# A nanobody against the helical face of a ParE-like toxin

The target, a bacterial ParE-like toxin domain-containing protein, presents a chemically mixed site. Acidic side chains line one helix, with aromatic rings and basic residues close by. A binder has to cover the nonpolar surfaces without stranding the charges between them.

Target sequence: MHYTTRRFWKCYDDLPPQVQETADQCYELLKADPSHPSLHFKKIGKKYWSVRAGLDYRALGVEVESGISWFWIGTHAEYDKLIGKL

Starting nanobody, numbered sequentially rather than by an antibody scheme: QVKLQQSGGGLVQPGGSLRLSCAASESISSVPSMGWYRQAPGNQRELVATIFRRGSKIYADSVKGRFTISRDNAKNTVYLQMNNLEPGDTAVYYCNLAQRDGENTQVDYWGQGTQVTVSS

This is the structural model for those sequences.
């Protein structure tokens, strides 16, 4: 099961419109085929998960009781800084 | 609340064609995505096709080249043209609409389902 947070949607709203549509496509693929190679859906550490939204963007989620709660989306450079602090 | 009314479907021979329609009770012009899923008995519901707000589309590998999704914003309707139907396409087809409900929530709405049966 996949959930989104208020923080995720604030990050999403700051994306270029083309990237927003790529994120929407990734969400549909994640629901339908989490193994799809373009997603690069993987666990980071013990409780975090990531996907790729095209070449330059990434999303982060945290494992919850019934699935994953996606709390952030942004550039690959910002992602590298965030995962270094996790 | 968005209501989805499906039409089309039925029984066809292999190689035949059907067109499914899904009419929404509200405007679809700003809706992030609409599409179809299908479910055969004993299986999980699977994605068939999705059309996105900006016109991009995704298809399940099993239907690429045979199915075409399209939308008509003036009629608030999404269509699935299904050509070269195979017995493996037999399923109940469900229309889906994903929408943001407020700032913080995305909600999925589902149609009632329509049976497609491909049999000689």
């Amino acid at each position: 099961m996949h959930y989104t947070t208020r923080r995720f949607w604030k990050c999403y709203d700051d994306l270029p419109p083309q990237v927003q549509e790529t994120a929407d496509q990734c969400y549909e693929l994640l629901k339908a085929d989490p193994s799809h190679p373009s997603l690069h859906f993987k666990k980071i550490g013990k409780k975090y998960w990531s996907v790729r939204a095209g070449l330059d963007y990434r999303a982060l989620g945290v494992e919850v009781e019934s699935g994953i709660s996606w709390f952030w989306i942004g550039t690959h450079a910002e992602y590298d800084k965030l995962i270094g602090k996790l | 609340q968005v209501k989805l009314q499906q039409s089309g479907g039925g029984l066809v021979q292999p190689g035949g064609s059907l067109r499914l329609s899904c009419a929404a009770s509200e405007s679809i012009s700003s809706v992030p995505s609409m599409g179809w899923y299908r479910q055969a008995p004993g299986n999980q519901r699977e994605l068939v096709a999705t059309i996105f707000r900006r016109g991009s589309k995704i298809y399940a590998d099993s239907v690429k080249g045979r199915f075409t999704i399209s939308r008509d914003n003036a009629k608030n309707t999404v269509y699935l043209q299904m050509n070269n139907l195979e017995p493996g396409d037999t399923a109940v087809y469900y229309c889906n609409l994903a929408q943001r409900d407020g700032e913080n929530t995305q909600v999925d709405y589902w149609g009632q389902g329509t049976q497609v049966t491909v049999s000689s």

All structures and binding outcomes here come from computed models of the complex, not from experiment. Each design is compared with the template, meaning the best design so far.

## CDR2 and the acidic helix

The first design changes binder Phe52 to Trp and Ser56 to Arg. Phe52 lies across target Glu21, Asp24, Gln25 and Glu28, while Ser56 hydrogen-bonds to Glu21 and Gln25. The result is a large predicted loss, with no reliable pose. Two bigger side chains may crowd the helix, though neither can be blamed alone.

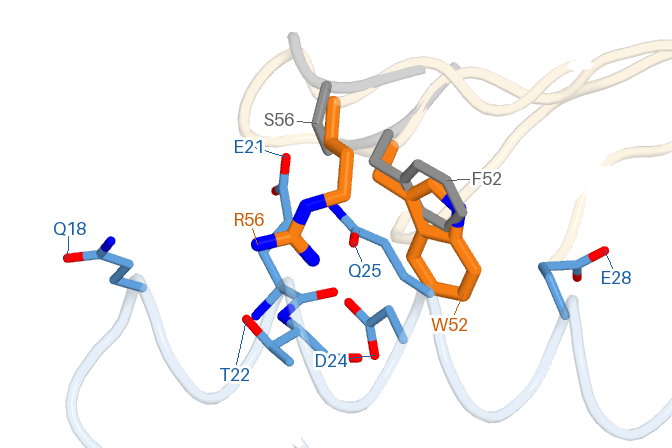
Phe52 to Trp and Ser56 to Arg, overlaid on the template's pose near target Glu21 and Gln25, with old side chains gray, new ones orange and target residues blue. Throughout, dashed lines are the polar contacts of just the one model drawn; the text counts only contacts that most of the models share.

Next, Arg54 to Leu replaces a CDR2 residue that rests on target Pro17 and Glu21 and bonds to Glu21 through its backbone. This brings a predicted gain and becomes the template. Leucine keeps those contacts and reaches target Gln18, while binder Arg53 adds a backbone bond to Glu21. A nonpolar side chain probably suits the proline ring better.

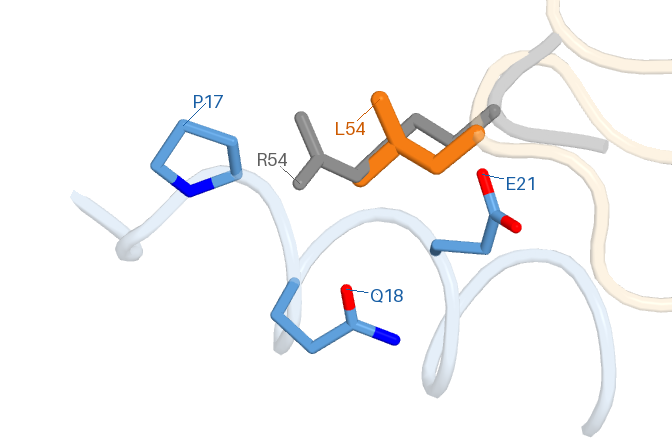
Arg54 to Leu beside target Pro17, Gln18 and Glu21.

Leu54 to Gly then alters that same contact, together with Asn104 to Asp in CDR3, where asparagine leans on target Arg6. The predicted loss is large. Asp104 still meets Arg6, but glycine covers nothing, and binder Arg53 and Gly55 lose their backbone bonds to Glu21. A looser CDR2 loop is a plausible cause.

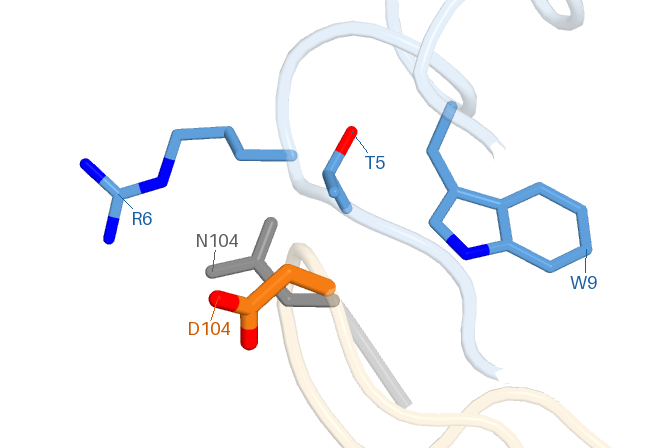
Asn104 to Asp near target Thr5, Arg6 and Trp9.

## CDR1, CDR3 and the aromatic patch

In CDR1, Pro32 to Leu replaces a residue that only grazes target Asp24. A predicted gain follows, and the substitution is kept. Leucine extends toward target Trp9 and Tyr12, but its contacts are too faint to explain the result.

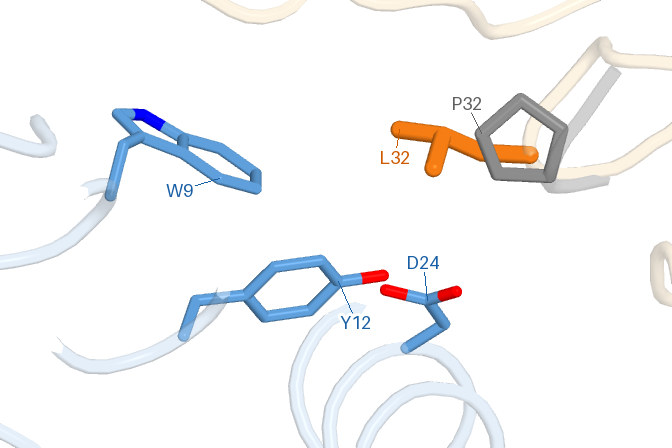
Pro32 to Leu near target Trp9, Tyr12 and Asp24.

Asn104 to Asp returns, now with Gln106 to Leu. The outgoing CDR3 residues touch target Arg6 and Tyr27, respectively. The pair yields a predicted gain, and both enter the template. Asp104 contacts target Thr5 and Arg6 and makes a backbone bond to Thr4, Leu106 spans Trp9 and Tyr27, and binder Asp108 gains a hydrogen bond to Tyr27. An acid near arginine and a leucine against aromatic rings both make chemical sense, so the credit cannot be divided. Asp104's presence here also points to glycine as the earlier problem.

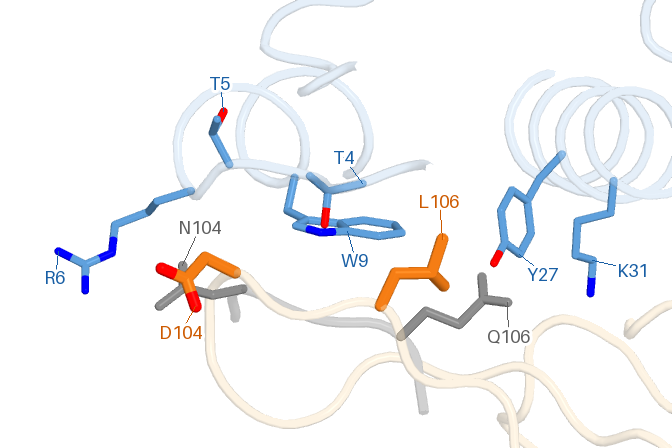
Asn104 to Asp and Gln106 to Leu among target Thr4, Arg6, Trp9 and Tyr27.

## Both flanks of the site

Arg53 to Trp changes a CDR2 residue whose backbone bonds to target Glu21. It comes out as a predicted loss. Tryptophan reaches target Pro17 and hydrogen-bonds to Asp24, but the backbone bonds from positions 53 and 56 disappear, as does binder Ile58's contact with target Leu29. The ring may displace the loop, and it removes a positive charge from an acidic neighborhood.

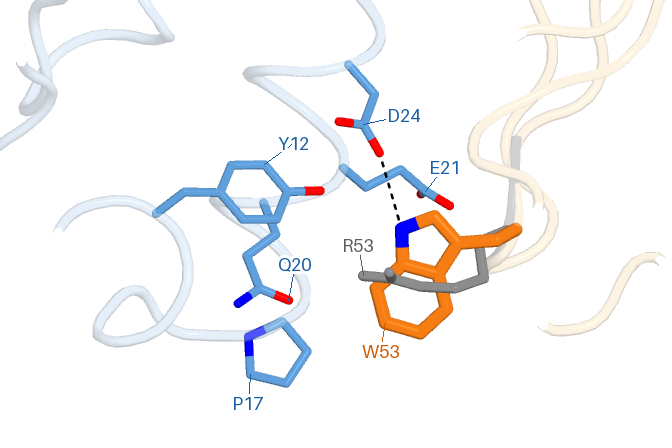
Arg53 to Trp near target Pro17, Glu21 and Asp24.

Another design combines Phe52 to Asp, over the target's acidic helix, with Leu106 to Lys, against target Trp9 and Tyr27. The models give a large predicted loss and no dependable complex. Aspartate would face like charges and lysine would replace nonpolar packing, so either could be responsible.

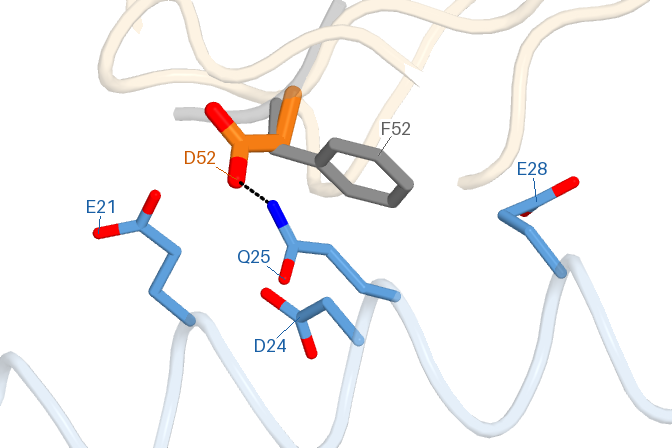
Phe52 to Asp beside target Glu21, Asp24, Gln25 and Glu28.

Within CDR3, Ala98 to Val accompanies Thr105 to Ser. Alanine brushes target Tyr27 and Lys31, and threonine brushes Thr4 and Trp9. Together they produce a predicted gain and are carried forward. Valine now sits against Tyr27, while serine stays peripheral. Filling space beside the ring is the likelier explanation, although valine is never tested alone.

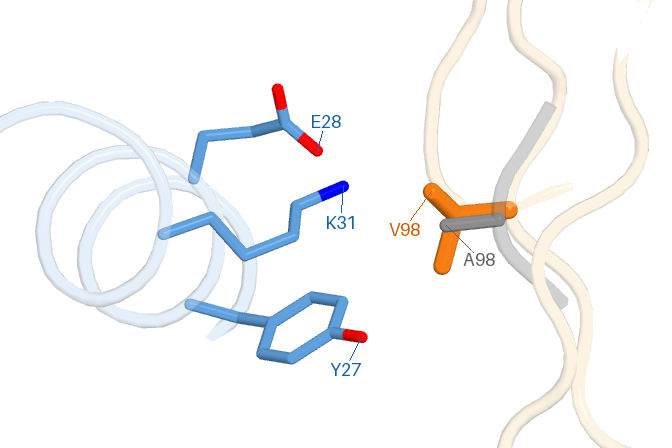
Ala98 to Val beside target Tyr27, Glu28 and Lys31.

Glu103 to Pro replaces the CDR3 partner in a salt bridge with target Arg6. Predicted binding is essentially unchanged, and the template keeps glutamate. Proline rests against Arg6 instead, suggesting that the bridge adds little or that packing can stand in for it.

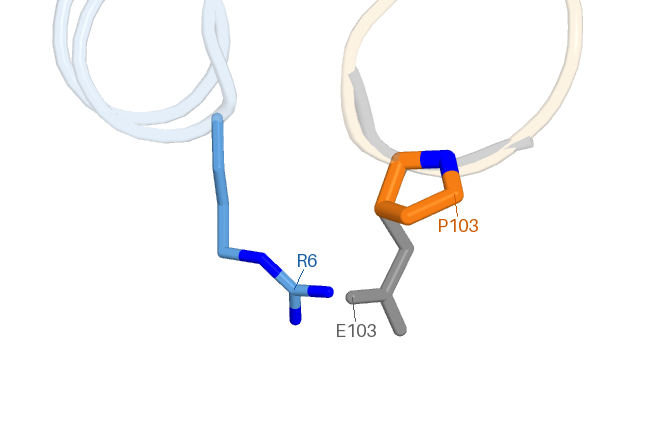
Glu103 to Pro beside target Arg6.

Phe52 to Lys revisits the contact with the acidic helix, alongside Arg100 to Trp in CDR3. Arg100 lies on target Trp9 and forms a salt bridge with Asp13. A large predicted loss results, with no credible pose. Lysine might complement the acids, but the design gives up both a broad ring contact and an ion pair.

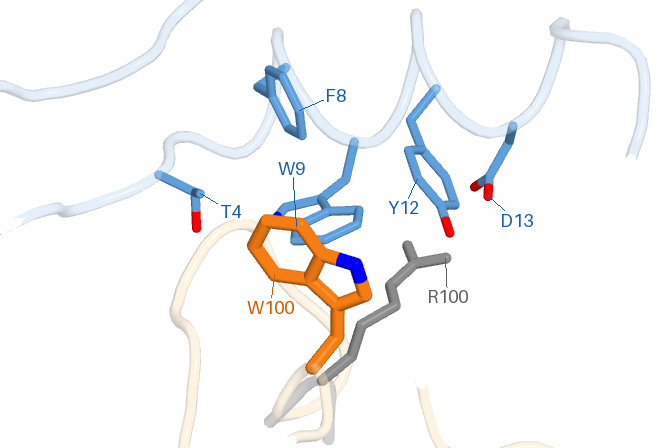
Arg100 to Trp, overlaid on the template's pose near target Trp9, Tyr12 and Asp13.

## Around Glu21 and Gln25

Ile58 to Asp changes a CDR2 residue that sits against target Gln25. The outcome is a predicted loss. Aspartate hardly reaches Gln25, binder Gly55 and Ser56 lose their backbone bonds to Glu21, and a hydrogen bond to target Glu28 passes from binder Thr50 to Ser33. Lost packing and added negative charge probably shift the loop.

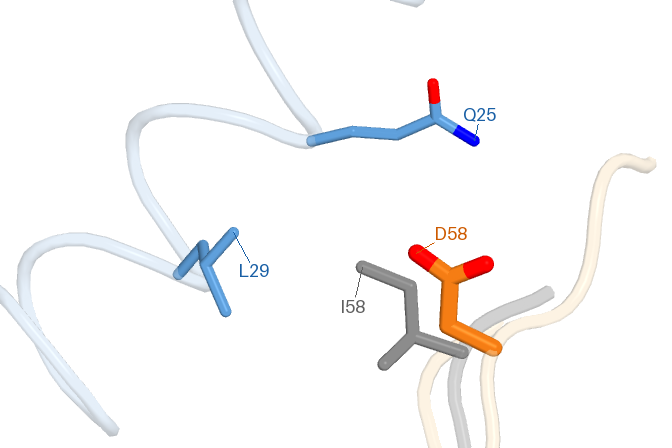
Ile58 to Asp near target Gln25 and Leu29.

Ser56 to Ile is paired with Ser105 to Phe. The first serine bonds to target Glu21 and Gln25, while the second skims Thr4 and Trp9. This design shows a large predicted loss. Isoleucine retains the backbone bond and touches Glu21, but the hydroxyl bonds vanish, along with contacts from binder Thr50, Arg53 and Ile58. Phenylalanine adds no firm contact. Branching at 56 may distort the loop, though its effect is not isolated.

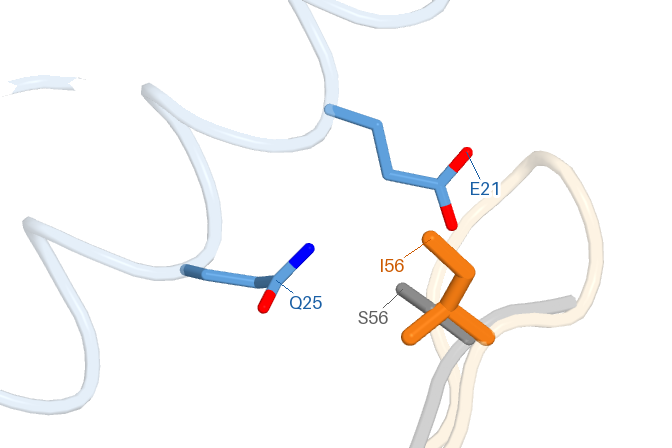
Ser56 to Ile beside target Glu21 and Gln25.

## Packing along the helices

Leu54 to Thr and Leu106 to Asp replace the leucines on target Pro17 and Glu21 and on Trp9 and Tyr27, respectively. The predicted loss is large, and no pose is trustworthy. Smaller, polar residues presumably leave both patches poorly covered.

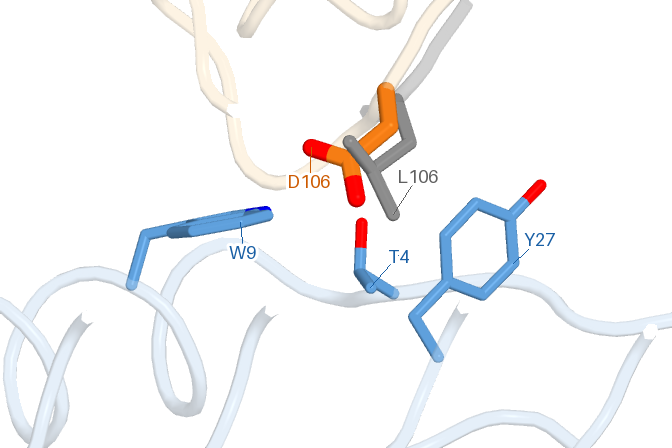
Leu106 to Asp, overlaid on the template's pose near target Thr4, Trp9 and Tyr27.

Phe52 to Leu alters the ring spanning the acidic helix, while Asp104 to Glu alters the residue by target Thr4, Thr5 and Arg6. The combination registers a predicted loss. Glutamate gains a salt bridge to Arg6 but leaves Thr5. Leucine keeps Glu21 and Gln25 but misses Asp24 and Glu28, and two CDR2 backbone bonds to Glu21 go. The ring's breadth seems to matter, beyond its hydrophobicity.

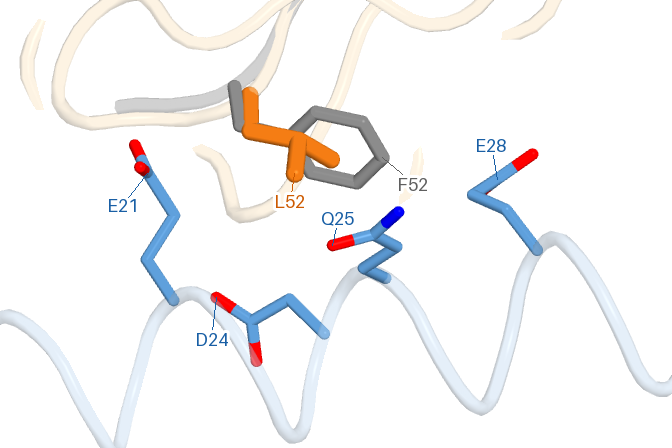
Phe52 to Leu beside target Glu21, Asp24, Gln25 and Glu28.

Ile58 to Ser, at target Gln25, comes with Arg100 to Val, at target Trp9 and Asp13. They incur a large predicted loss. Serine makes no lasting contact, and valine stays on Trp9 but cannot pair with Asp13. CDR3 rearranges, with Asp104 taking over the Arg6 salt bridge from Glu103, which apparently does not compensate.

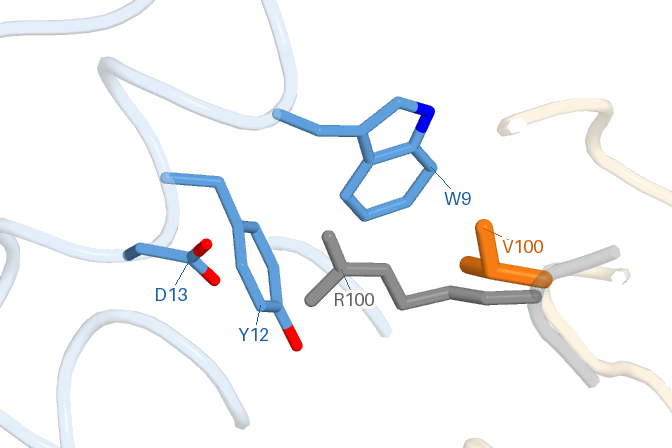
Arg100 to Val near target Trp9, Tyr12 and Asp13.

Ser56 to Gln, made alone, again probes the hydrogen bonds to target Glu21 and Gln25. There is no appreciable predicted change, so serine stays. Glutamine lies against Glu21 without those bonds, and binder Ile58 leaves Gln25. Losing the serine's bonds is therefore unlikely to explain, by itself, the losses with arginine and isoleucine here.

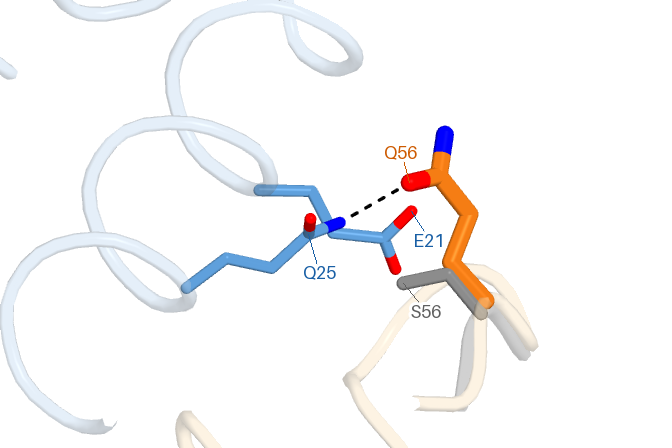
Ser56 to Gln beside target Glu21 and Gln25.

Leu32 to Ser changes a residue now settled on target Asp24, and Leu54 to Arg restores the original residue over Pro17 and Glu21. The models return a large predicted loss. Serine scarcely meets Asp24. Arginine keeps leucine's contacts, but binder Arg53 loses its bonds to target Gln20 and Glu21, and Thr50 its bond to Glu28. This fits the earlier predicted gain from each leucine.

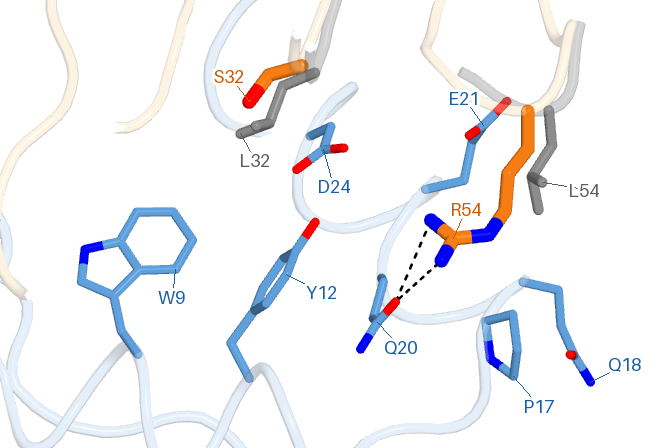
Leu32 to Ser and Leu54 to Arg near target Pro17, Glu21 and Asp24.

## What the site asks of a binder

The best design carries Leu32, Leu54, Val98, Asp104, Ser105 and Leu106. It has a confidently modelled interface and represents a large predicted gain over the start.

Best sequence: QVKLQQSGGGLVQPGGSLRLSCAASESISSVLSMGWYRQAPGNQRELVATIFRLGSKIYADSVKGRFTISRDNAKNTVYLQMNNLEPGDTAVYYCNLVQRDGEDSLVDYWGQGTQVTVSS

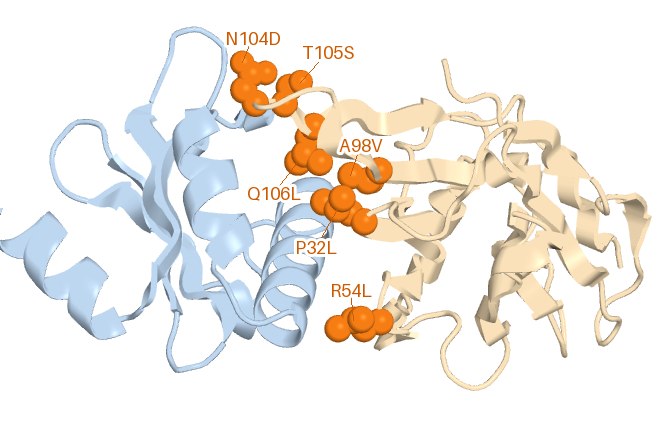
The final complex, with the target pale blue, the binder pale orange and side chains that differ from the start as orange spheres.

The predictions favor moderately sized nonpolar side chains on the binder: Leu54 over target Pro17, Leu32 by Asp24, Ile58 at Gln25, and Val98 and Leu106 against Tyr27, the latter also reaching Trp9. Phe52 spans the acidic helix, and every design replacing it loses ground, though always with a second substitution.

Around that packing, the favored arrangement has CDR2 backbone bonds converging on target Glu21, with binder Tyr37 and Thr50 bonding to Glu28. Binder Arg100 pairs with target Asp13, and binder Asp108 with target Lys31. Position 103 tolerates proline, and 56 tolerates glutamine.

The predictions argue against tryptophan at binder position 53 and an acid at 58 and, from paired substitutions only, against charges at 52 or 106 and small residues at 54. New contacts seem to be a poor trade when they unsettle CDR2's hold on target Glu21.